The target is an HTH psq-type domain-containing protein from Vibrio.

Target sequence: MLQKRTSGRPASDDKTIFAVYDQAKTYTNVSVAKQNGISLSTVSRFKRIVKNDPDRFQEYMTKEEYAVLKYKKDIKGK

Starting antibody Fv, numbered sequentially along each chain: VH: QVQLQQSGPDVVRPGVSVKISCKGSGYTFTDNNMHWVKQSHAKSLEWIGVILPGSGETKYNQKFKGKAAITVDKSSSTAYLELARLTSEDSAIYYCASTSDTTLDHYWGQGTSVTVSS VL: DIVLTQSPATLSVTPGDSVSLSCRASQTIGMGLHWYQQKSHESPRLLIKYVSFLHSGIPSRFSGSGSGTDFTLSINSVETEDFGMYFCQQDAPLPYTFGAGTKLELK

Modelled complex:
């Protein structure tokens, strides 16, 4: 209940961000953008957000997906 | 469905260069990393290097520095492997392979045979 | 460079047999170990990614296990379509490297 919007445009929630990322596994970024009524750059940005912060999106992932994304983020950080 | 289509076989003389192409389709070309792999015989697979098509950044196996150059043309969704100063040691099948961090999948081209003959 | 040592070099089996293929890394590679199948005159085909995760479309008779330096590809009830070469590959540190392969052939 304490979440407040900052000034400017509303931020997309985590469920929406992950849904775009998940769709991009089977569809092109152009198709995903069209299906969701968002820009191509927004699709690319959402995919980066999930890849760069798997802990934030863990509840939407299988244990296997999380383990792999976490591993890849951890070795990228070395 | 990801597809990687490579250029046809080359038979070349020693000392010249060859340029192999790999055209990607069925995915957003700049989302995946493009690798090149050499197969000299059934038990010898060697990683040559990788290009990140969005930035053009490359990383090479030290063994292939000075031999191989990896480039990309984003407008045609095509990666290239150029091999310089060919010798018989360069005769092999060369594969492109696409890797996706999003789907965690790996896809391979059909291979391009290079034969260096005197 | 990381050396991946595969054993045995050749497995001769009858369809229906269950088999295990070994890949040993010269140093620990975390989860960065993958398995490929290659049939004669074809490109490699990804089977298992990150030690144990089945690639899309690969039959469930294939499984992977292991950790650290010792990794195993298992095939439960080999089918005739499974004959060919099997490679492990690591992408933990550069350069990426491959094992020399195990040939799975009909007895």
């Amino acid at each position: 209940m304490l979440q407040k919007r900052t000034s400017g445009r509303p931020a997309s929630d985590d469920k929406t961000i992950f849904a775009v990322y998940d769709q991009a596994k089977t569809y092109t970024n152009v198709s995903v953008a069209k299906q969701n009524g968002i820009s191509l750059s927004t699709v690319s940005r959402f995919k980066r957000i999930v890849k760069n912060d798997p802990d934030r999106f863990q509840e939407y992932m299988t244990k296997e997906e999380y383990a792999v994304l976490k591993y890849k983020k951890d070795i990228k950080g070395k | 469905q990801v597809q990687l289509q490579q250029s046809g076989p080359d038979v070349v003389r020693p000392g010249v260069s060859v340029k192999i192409s790999c055209k990607g389709s069925g995915y957003t070309f700049t989302d995946n990393n493009m690798h090149w792999v050499k197969q000299s015989h059934a038990k010898s697979l060697e990683w040559i290097g990788v290009i990140l098509p969005g930035s053009g950044e490359t990383k090479y196996n030290q063994k292939f520095k000075g031999k191989a150059a990896i480039t990309v043309d984003k407008s045609s969704s095509t990666a290239y492997l150029e091999l310089a100063r060919l010798t018989s040691e360069d005769s092999a099948i060369y594969y492109c392979a696409s890797t996706s961090d999003t789907t965690l999948d790996h896809y391979w081209g059909q291979g391009t045979s290079v034969t260096v003959s005197s | 460079d990381i050396v991946l040592t595969q054993s045995p070099a050749t497995l001769s089996v009858t369809p229906g047999d269950s088999v295990s293929l070994s890949c040993r890394a010269s140093q620990t590679i975390g989860m960065g170990l993958h398995w490929y199948q290659q049939k004669s005159h074809e490109s490699p085909r990804l089977l298992i990614k990150y030690v144990s995760f089945l690639h899309s479309g690969i039959p469930s008779r294939f499984s992977g296990s292991g950790s650290g330096t010792d990794f195993t590809l298992s095939i439960n009830s080999v089918e005739t379509e499974d004959f060919g070469m099997y490679f492990c590959q690591q992408d933990a540190p550069l350069p990426y490297t491959f094992g020399a392969g195990t040939k799975l052939e009909l007895k």

All structures and outcomes here are computed predictions, untested by experiment.

## Design 1

Q: VH Asp101 touches target Lys51 and pairs with Lys72, VH Thr102 contacts target Tyr21 and Lys25, VH Leu104 meets target Val68, and the VL Ile29 backbone hydrogen-bonds to target Tyr71. Evaluate VH p.Asp101Gly, p.Thr102Arg and p.Leu104Ile with VL p.Ile29Pro: better binder, worse or equivalent?

A: Predicted to be worse, so the starting sequence remains the working design. No reliable binding geometry emerges. Removing an acid and adding arginine beside several target lysines may be unfavorable.

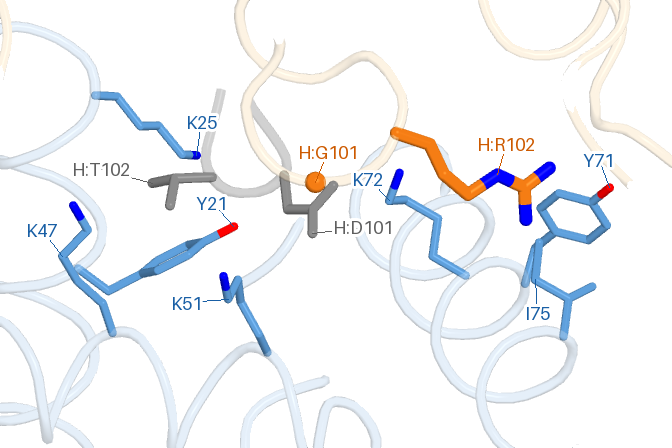
VH p.Thr102Arg and p.Asp101Gly overlaid on the earlier pose near target Tyr21, Lys25 and Lys72, with old side chains gray, new ones orange and target residues blue. Only one of the repeated predictions is pictured each time, with dashes for its possible hydrogen bonds; the text counts only contacts that most of the models share.

## Design 2

Q: VH Thr103 rests against target Lys25. If we make VH p.Thr103Ser, do we lose affinity?

A: No, predicted affinity holds, though the mutation is not adopted. Serine, lacking threonine's methyl, only grazes Lys25, while VL Met31 gains contact with target Val68. The methyl seems dispensable here.

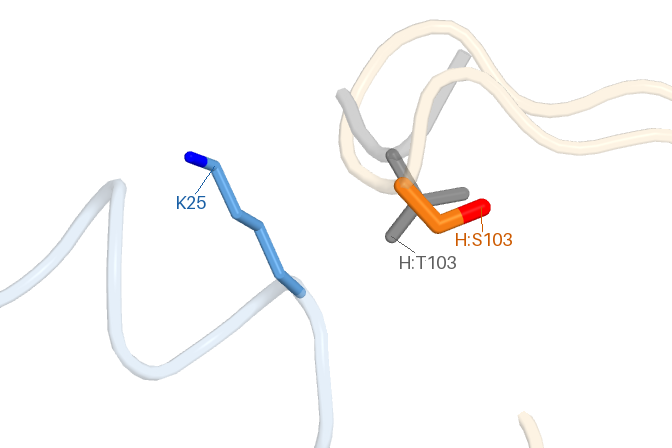
VH p.Thr103Ser beside target Lys25.

## Design 3

Q: Do VH p.Asp101Gln and p.Thr102Met, replacing residues that contact target Lys51, Lys72, Tyr21 and Lys25, tend to improve or spoil binding?

A: They are predicted to spoil it and are dropped. The antibody cannot be placed with confidence. Losing the charge that pairs with Lys72 is a plausible cause, but neither mutation is tested alone.

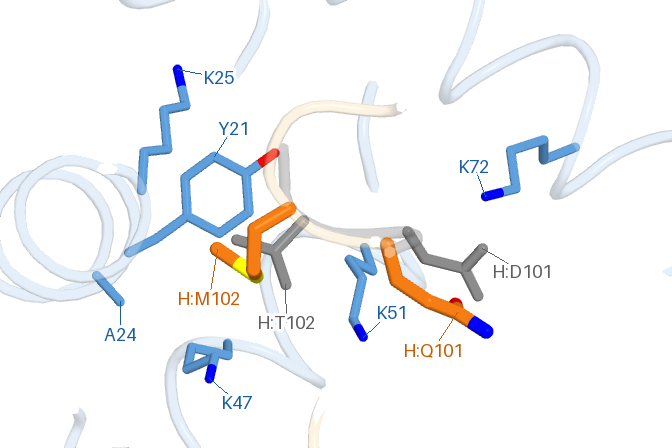
VH p.Thr102Met and p.Asp101Gln near target Tyr21, Lys25, Lys51 and Lys72.

## Design 4

Q: VL Gly30 just brushes target Tyr71. Is VL p.Gly30Ser better, worse or equivalent?

A: Better in the prediction, and it enters the working design. Serine lies against Tyr71, whose hydrogen bond passes from the VL Ile29 backbone to VL Asp91. VL Met31 and VL Ala92 gain contact with target Val68 and Ile75, respectively. A small side chain probably helps seat these loops on the helix.

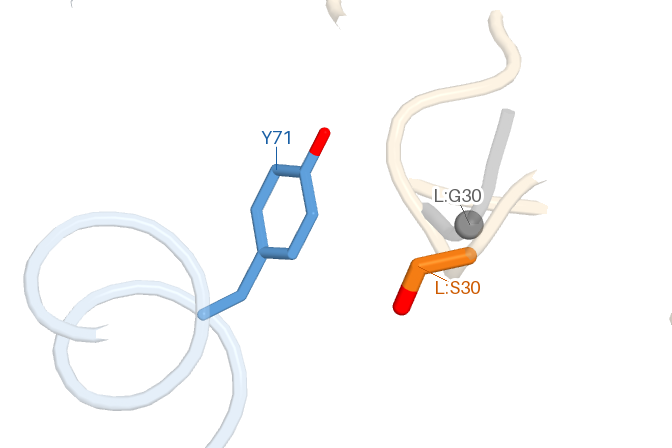
VL p.Gly30Ser beside target Tyr71.

## Design 5

Q: VH Thr102 now touches target Ala24 and Lys25, and VH Leu104 target Val68. VH Asn33 and VL Tyr96 have no stable partner. Do VH p.Asn33Glu, p.Thr102Leu and p.Leu104Asn with VL p.Tyr96Asp cost affinity?

A: No, predicted affinity rises, and all four are kept. VH Leu102 spreads across target Tyr21, Ala24, Lys25 and Lys47, VH Asn104 hydrogen-bonds to target Lys72, and VH Asp101 adds a salt bridge to target Lys51. Leucine likely suits the aromatic ring and the lysines' hydrocarbon stems. The new acids make no lasting contact but may complement the positive surface. No single mutation can take the credit.

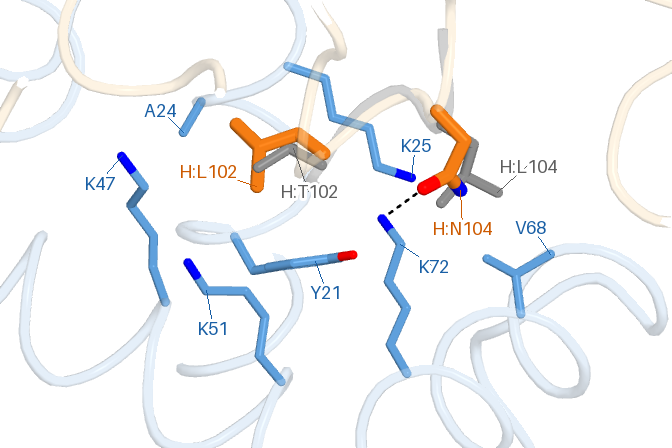
VH p.Thr102Leu and p.Leu104Asn among target Tyr21, Ala24, Lys25, Lys47, Val68 and Lys72.

## Design 6

Q: VL Phe53 lies against target Glu64 and Val68. Does VL p.Phe53Asp improve or spoil binding?

A: It spoils predicted binding severely and is rejected. No dependable pose results. Aspartate probably both uncovers Val68 and repels Glu64.

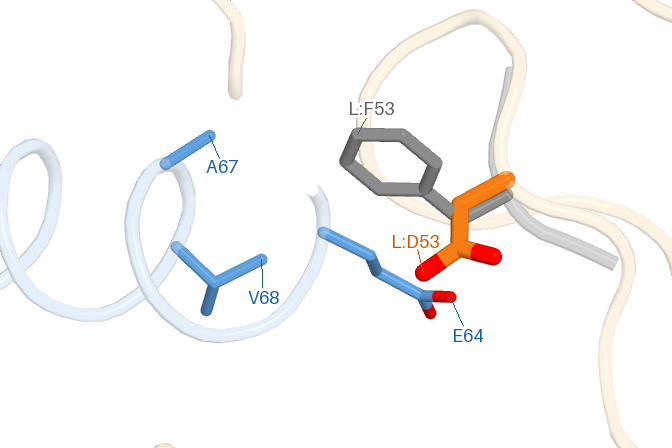
VL p.Phe53Asp overlaid on the earlier pose near target Glu64, Ala67 and Val68.

## Design 7

Q: VH Asp101 bridges target Lys51 and Lys72, VH Thr103 touches target Lys25, VL Ser30 meets target Tyr71, and framework VL Lys49 grazes target Glu64. How do VH p.Asp101Gln and p.Thr103Asp with VL p.Ser30Leu and p.Lys49Tyr compare with the working design?

A: Far worse as modelled, so none is kept. VH Gln101 still reaches both lysines without salt bridges, and VL Leu30 touches target Tyr71, but the other new residues lack steady partners. The antibody shifts, breaking the VH Asp31 bridge to target Lys47 and pulling VH Leu102 off target Ala24 and Lys25. These losses probably outweigh the contacts gained.

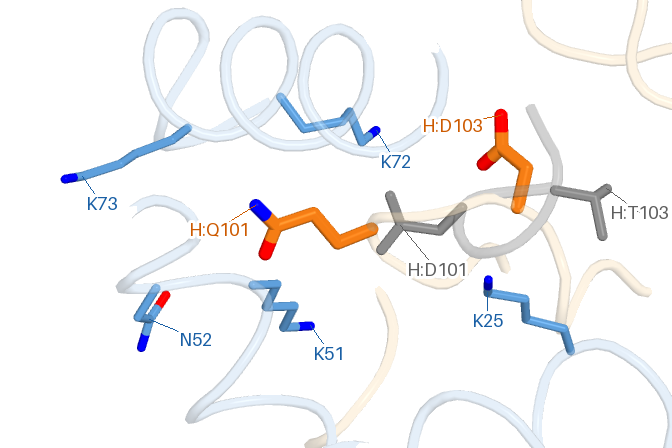
VH p.Asp101Gln and p.Thr103Asp near target Lys25, Lys51 and Lys72.

## Design 8

Q: VH Asp31, Asp101 and Asn104 hold target Lys47, Lys51 and Lys72 between them, while VH Leu102 covers the patch around target Tyr21. If we make VH p.Asp31Gly, p.Asp101Glu, p.Leu102Ala and p.Asn104Asp, do we lose affinity?

A: Yes, computed affinity falls, and the working design stands. VH Gly31 and Asp104 lose hold, VH Glu101 has only a backbone hydrogen bond to target Lys72, and VH Ala102 reaches only target Tyr21. Acids apparently need suitable geometry as well as charge.

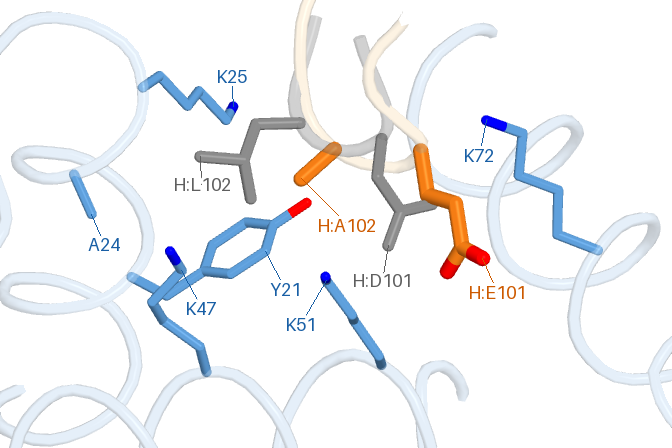
VH p.Leu102Ala and p.Asp101Glu near target Tyr21, Lys51 and Lys72.

## Design 9

Q: VL Met31 spans target Ala67, Val68 and Tyr71. Does VL p.Met31Val help or harm binding?

A: It is expected to harm it and is discarded. Valine retains only Tyr71, suggesting that a short, branched side chain cannot match methionine's reach.

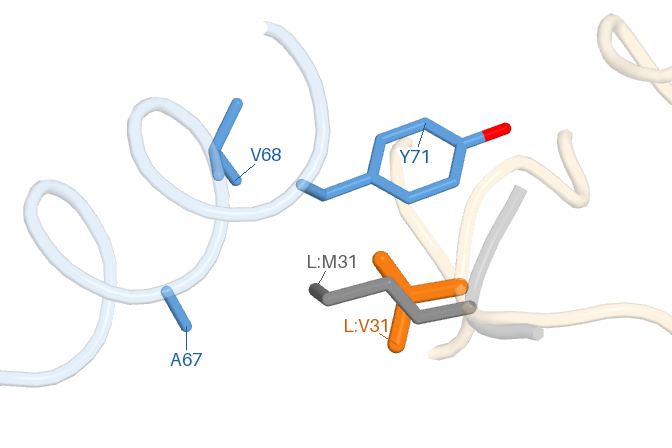
VL p.Met31Val beside target Ala67, Val68 and Tyr71.

## Design 10

Q: VH Asn104 hydrogen-bonds to target Lys72, while VL Pro93, Leu94 and Asp96 make no consistent contact. Evaluate VH p.Asn104Ser with VL p.Pro93Asp, p.Leu94Tyr and p.Asp96Tyr: better, worse or equivalent?

A: Predicted to be worse, and set aside. Serine preserves the Lys72 bond and VL Tyr96 bonds to target Lys76. However, target Tyr71 trades its bond with VL Asp91 for one with the VL Gly32 backbone, and VL Ala92 leaves target Ile75. Removing proline may loosen CDR-L3.

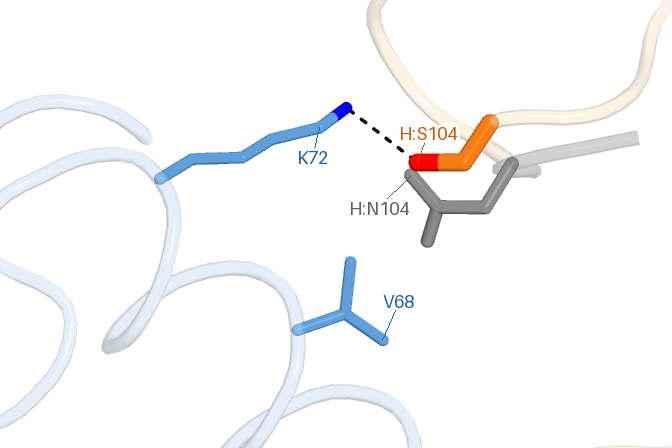
VH p.Asn104Ser near target Val68 and Lys72.

## Design 11

Q: VH Asp31 forms a salt bridge with target Lys47. Do we lose affinity with VH p.Asp31Glu?

A: No, modelled affinity is about the same, and aspartate stays. Glutamate keeps the bridge and adds a hydrogen bond to target Asn29. Either acid seems to fit.

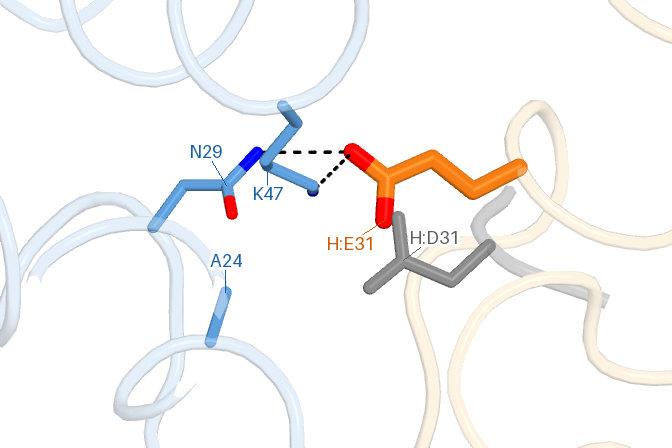
VH p.Asp31Glu near target Asn29 and Lys47.

## Design 12

Q: VL Gly32 lightly touches target Tyr71. Does VL p.Gly32Tyr tend to improve or spoil binding?

A: It greatly weakens predicted binding and is rejected. Tyrosine bonds to the Tyr71 backbone and touches target Lys73, but the antibody moves. Despite new contacts elsewhere, VL Ser30 loses target Tyr71, and VL Met31 and Phe53 lose target Val68. The original fit probably has no room for a ring.

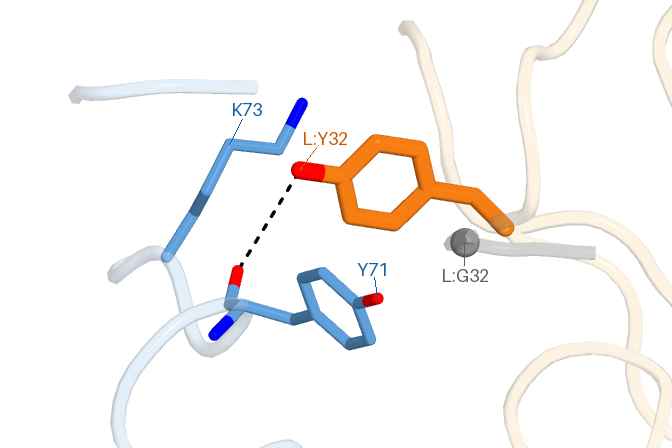
VL p.Gly32Tyr beside target Tyr71 and Lys73.

## Design 13

Q: VL Ala92 touches target Ile75, and VL Leu94 has no regular partner. Do VL p.Ala92Tyr and p.Leu94Tyr give a better, worse or equivalent binder?

A: A better one by prediction, and both are carried forward. VL Tyr92 covers target Ile75 and Lys76, while VL Tyr94 stays unengaged. New salt bridges join VL Asp91 to target Lys76 and VH Glu33 to target Lys78. Broader contact around the helix end may explain the gain, though the mutations are not separated.

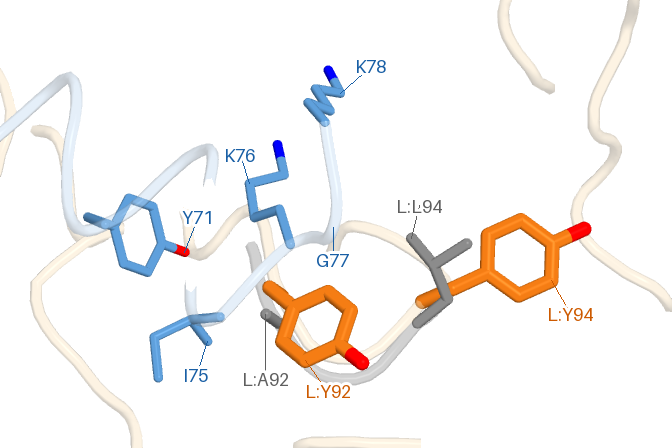
VL p.Ala92Tyr and p.Leu94Tyr near target Ile75, Lys76 and Lys78.

## Design 14

Q: VH Ser100 skims target Lys72, and VH Thr103 rests on target Lys25. Do VH p.Ser100Thr and p.Thr103Ser cost affinity?

A: Yes, predicted affinity drops, and neither is kept. VH Thr100 gains nothing, VH Ser103 loses target Lys25, and the bridges to target Lys76 and Lys78 disappear. The neutral result in design 2 casts suspicion on the branched VH Thr100, although the working design has since changed.

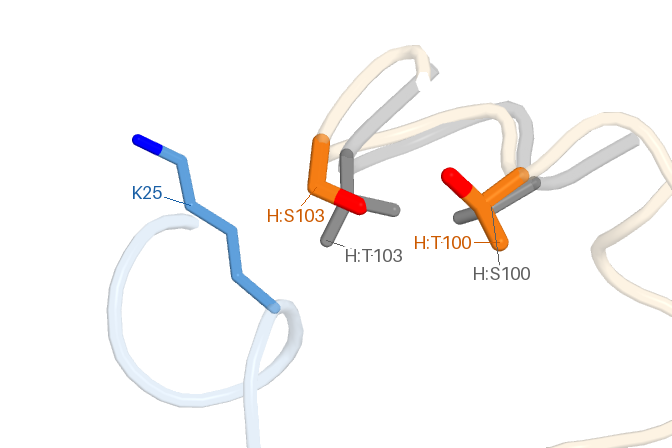
VH p.Ser100Thr and p.Thr103Ser with target Lys25.

## Design 15

Q: VH Asp31 and Asn104 engage target Lys47 and Lys72, VH Leu102 covers the target Tyr21 patch, and VL Ser30 meets target Tyr71. Do VH p.Asp31Tyr, p.Leu102Ile and p.Asn104Asp with VL p.Ser30Leu improve or spoil binding?

A: They are predicted to spoil it badly and are dropped. Without a trustworthy pose, contacts cannot explain why, though tyrosine cannot preserve the Lys47 salt bridge.

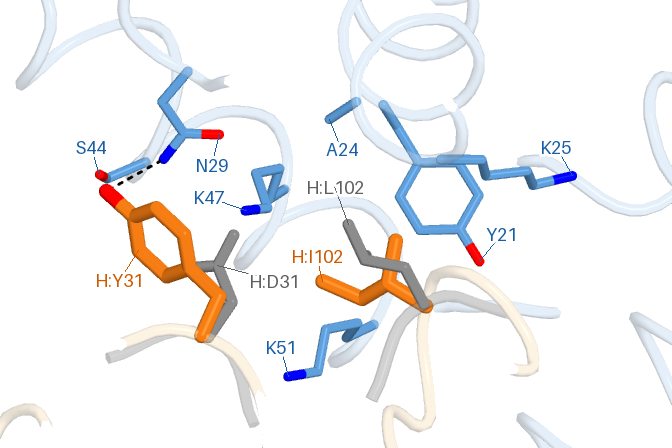
VH p.Leu102Ile and p.Asp31Tyr near target Tyr21, Lys25, Asn29 and Lys47.

## Design 16

Q: VL Asp96 has no persistent target contact. Evaluate VL p.Asp96Tyr: better, worse or equivalent?

A: About equivalent in the model, so aspartate remains. Tyrosine hydrogen-bonds to target Lys76, and VL Asp91 settles against target Tyr71. These gains may simply offset the lost negative charge.

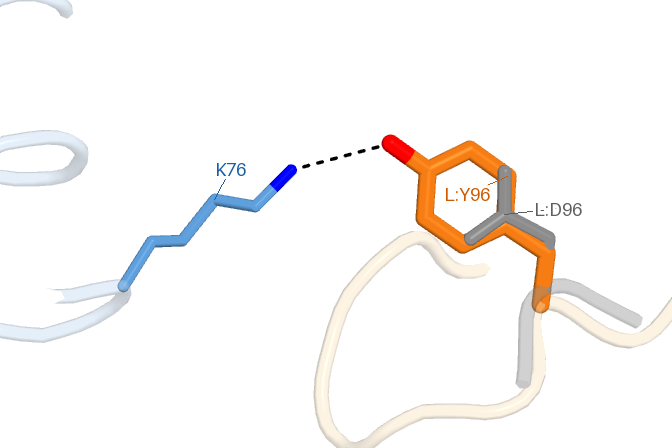
VL p.Asp96Tyr beside target Lys76.

## What the predictions favor

Design 13, which also carries the mutations of designs 4 and 5, is the best overall. It is predicted to bind far better than the start, with moderate confidence in its interface.

Final sequence: VH: QVQLQQSGPDVVRPGVSVKISCKGSGYTFTDNEMHWVKQSHAKSLEWIGVILPGSGETKYNQKFKGKAAITVDKSSSTAYLELARLTSEDSAIYYCASTSDLTNDHYWGQGTSVTVSS VL: DIVLTQSPATLSVTPGDSVSLSCRASQTISMGLHWYQQKSHESPRLLIKYVSFLHSGIPSRFSGSGSGTDFTLSINSVETEDFGMYFCQQDYPYPDTFGAGTKLELK

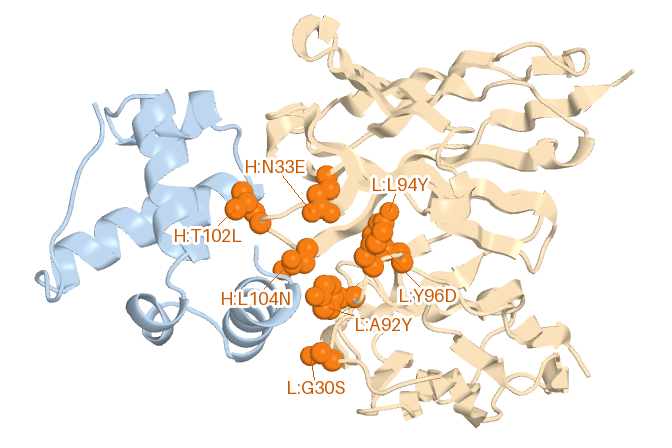
The final complex, with the target pale blue, the antibody pale orange and side chains that differ from the start as orange spheres.

The predictions favor acids placed against the target's lysines: VH Asp31 (or glutamate) at Lys47, VH Asp101 at Lys51 and Lys72, VH Glu33 at Lys78, and VL Asp91 at Lys76. VH Asn104 adds a hydrogen bond to target Lys72.

They also favor broad nonpolar contact, with VH Leu102 on the target Tyr21 patch and VL Met31, Tyr50, Phe53 and Tyr92 along the target helix from Glu64 to Lys76. Beside target Tyr71, the small VL Ser30 and Gly32 fare best.

They argue against bulk at VL 32, valine at VL 31 and an acid at VL 53, which faces target Glu64. Replacing VH Asp101 also looks risky, since every combination that does so fares worse.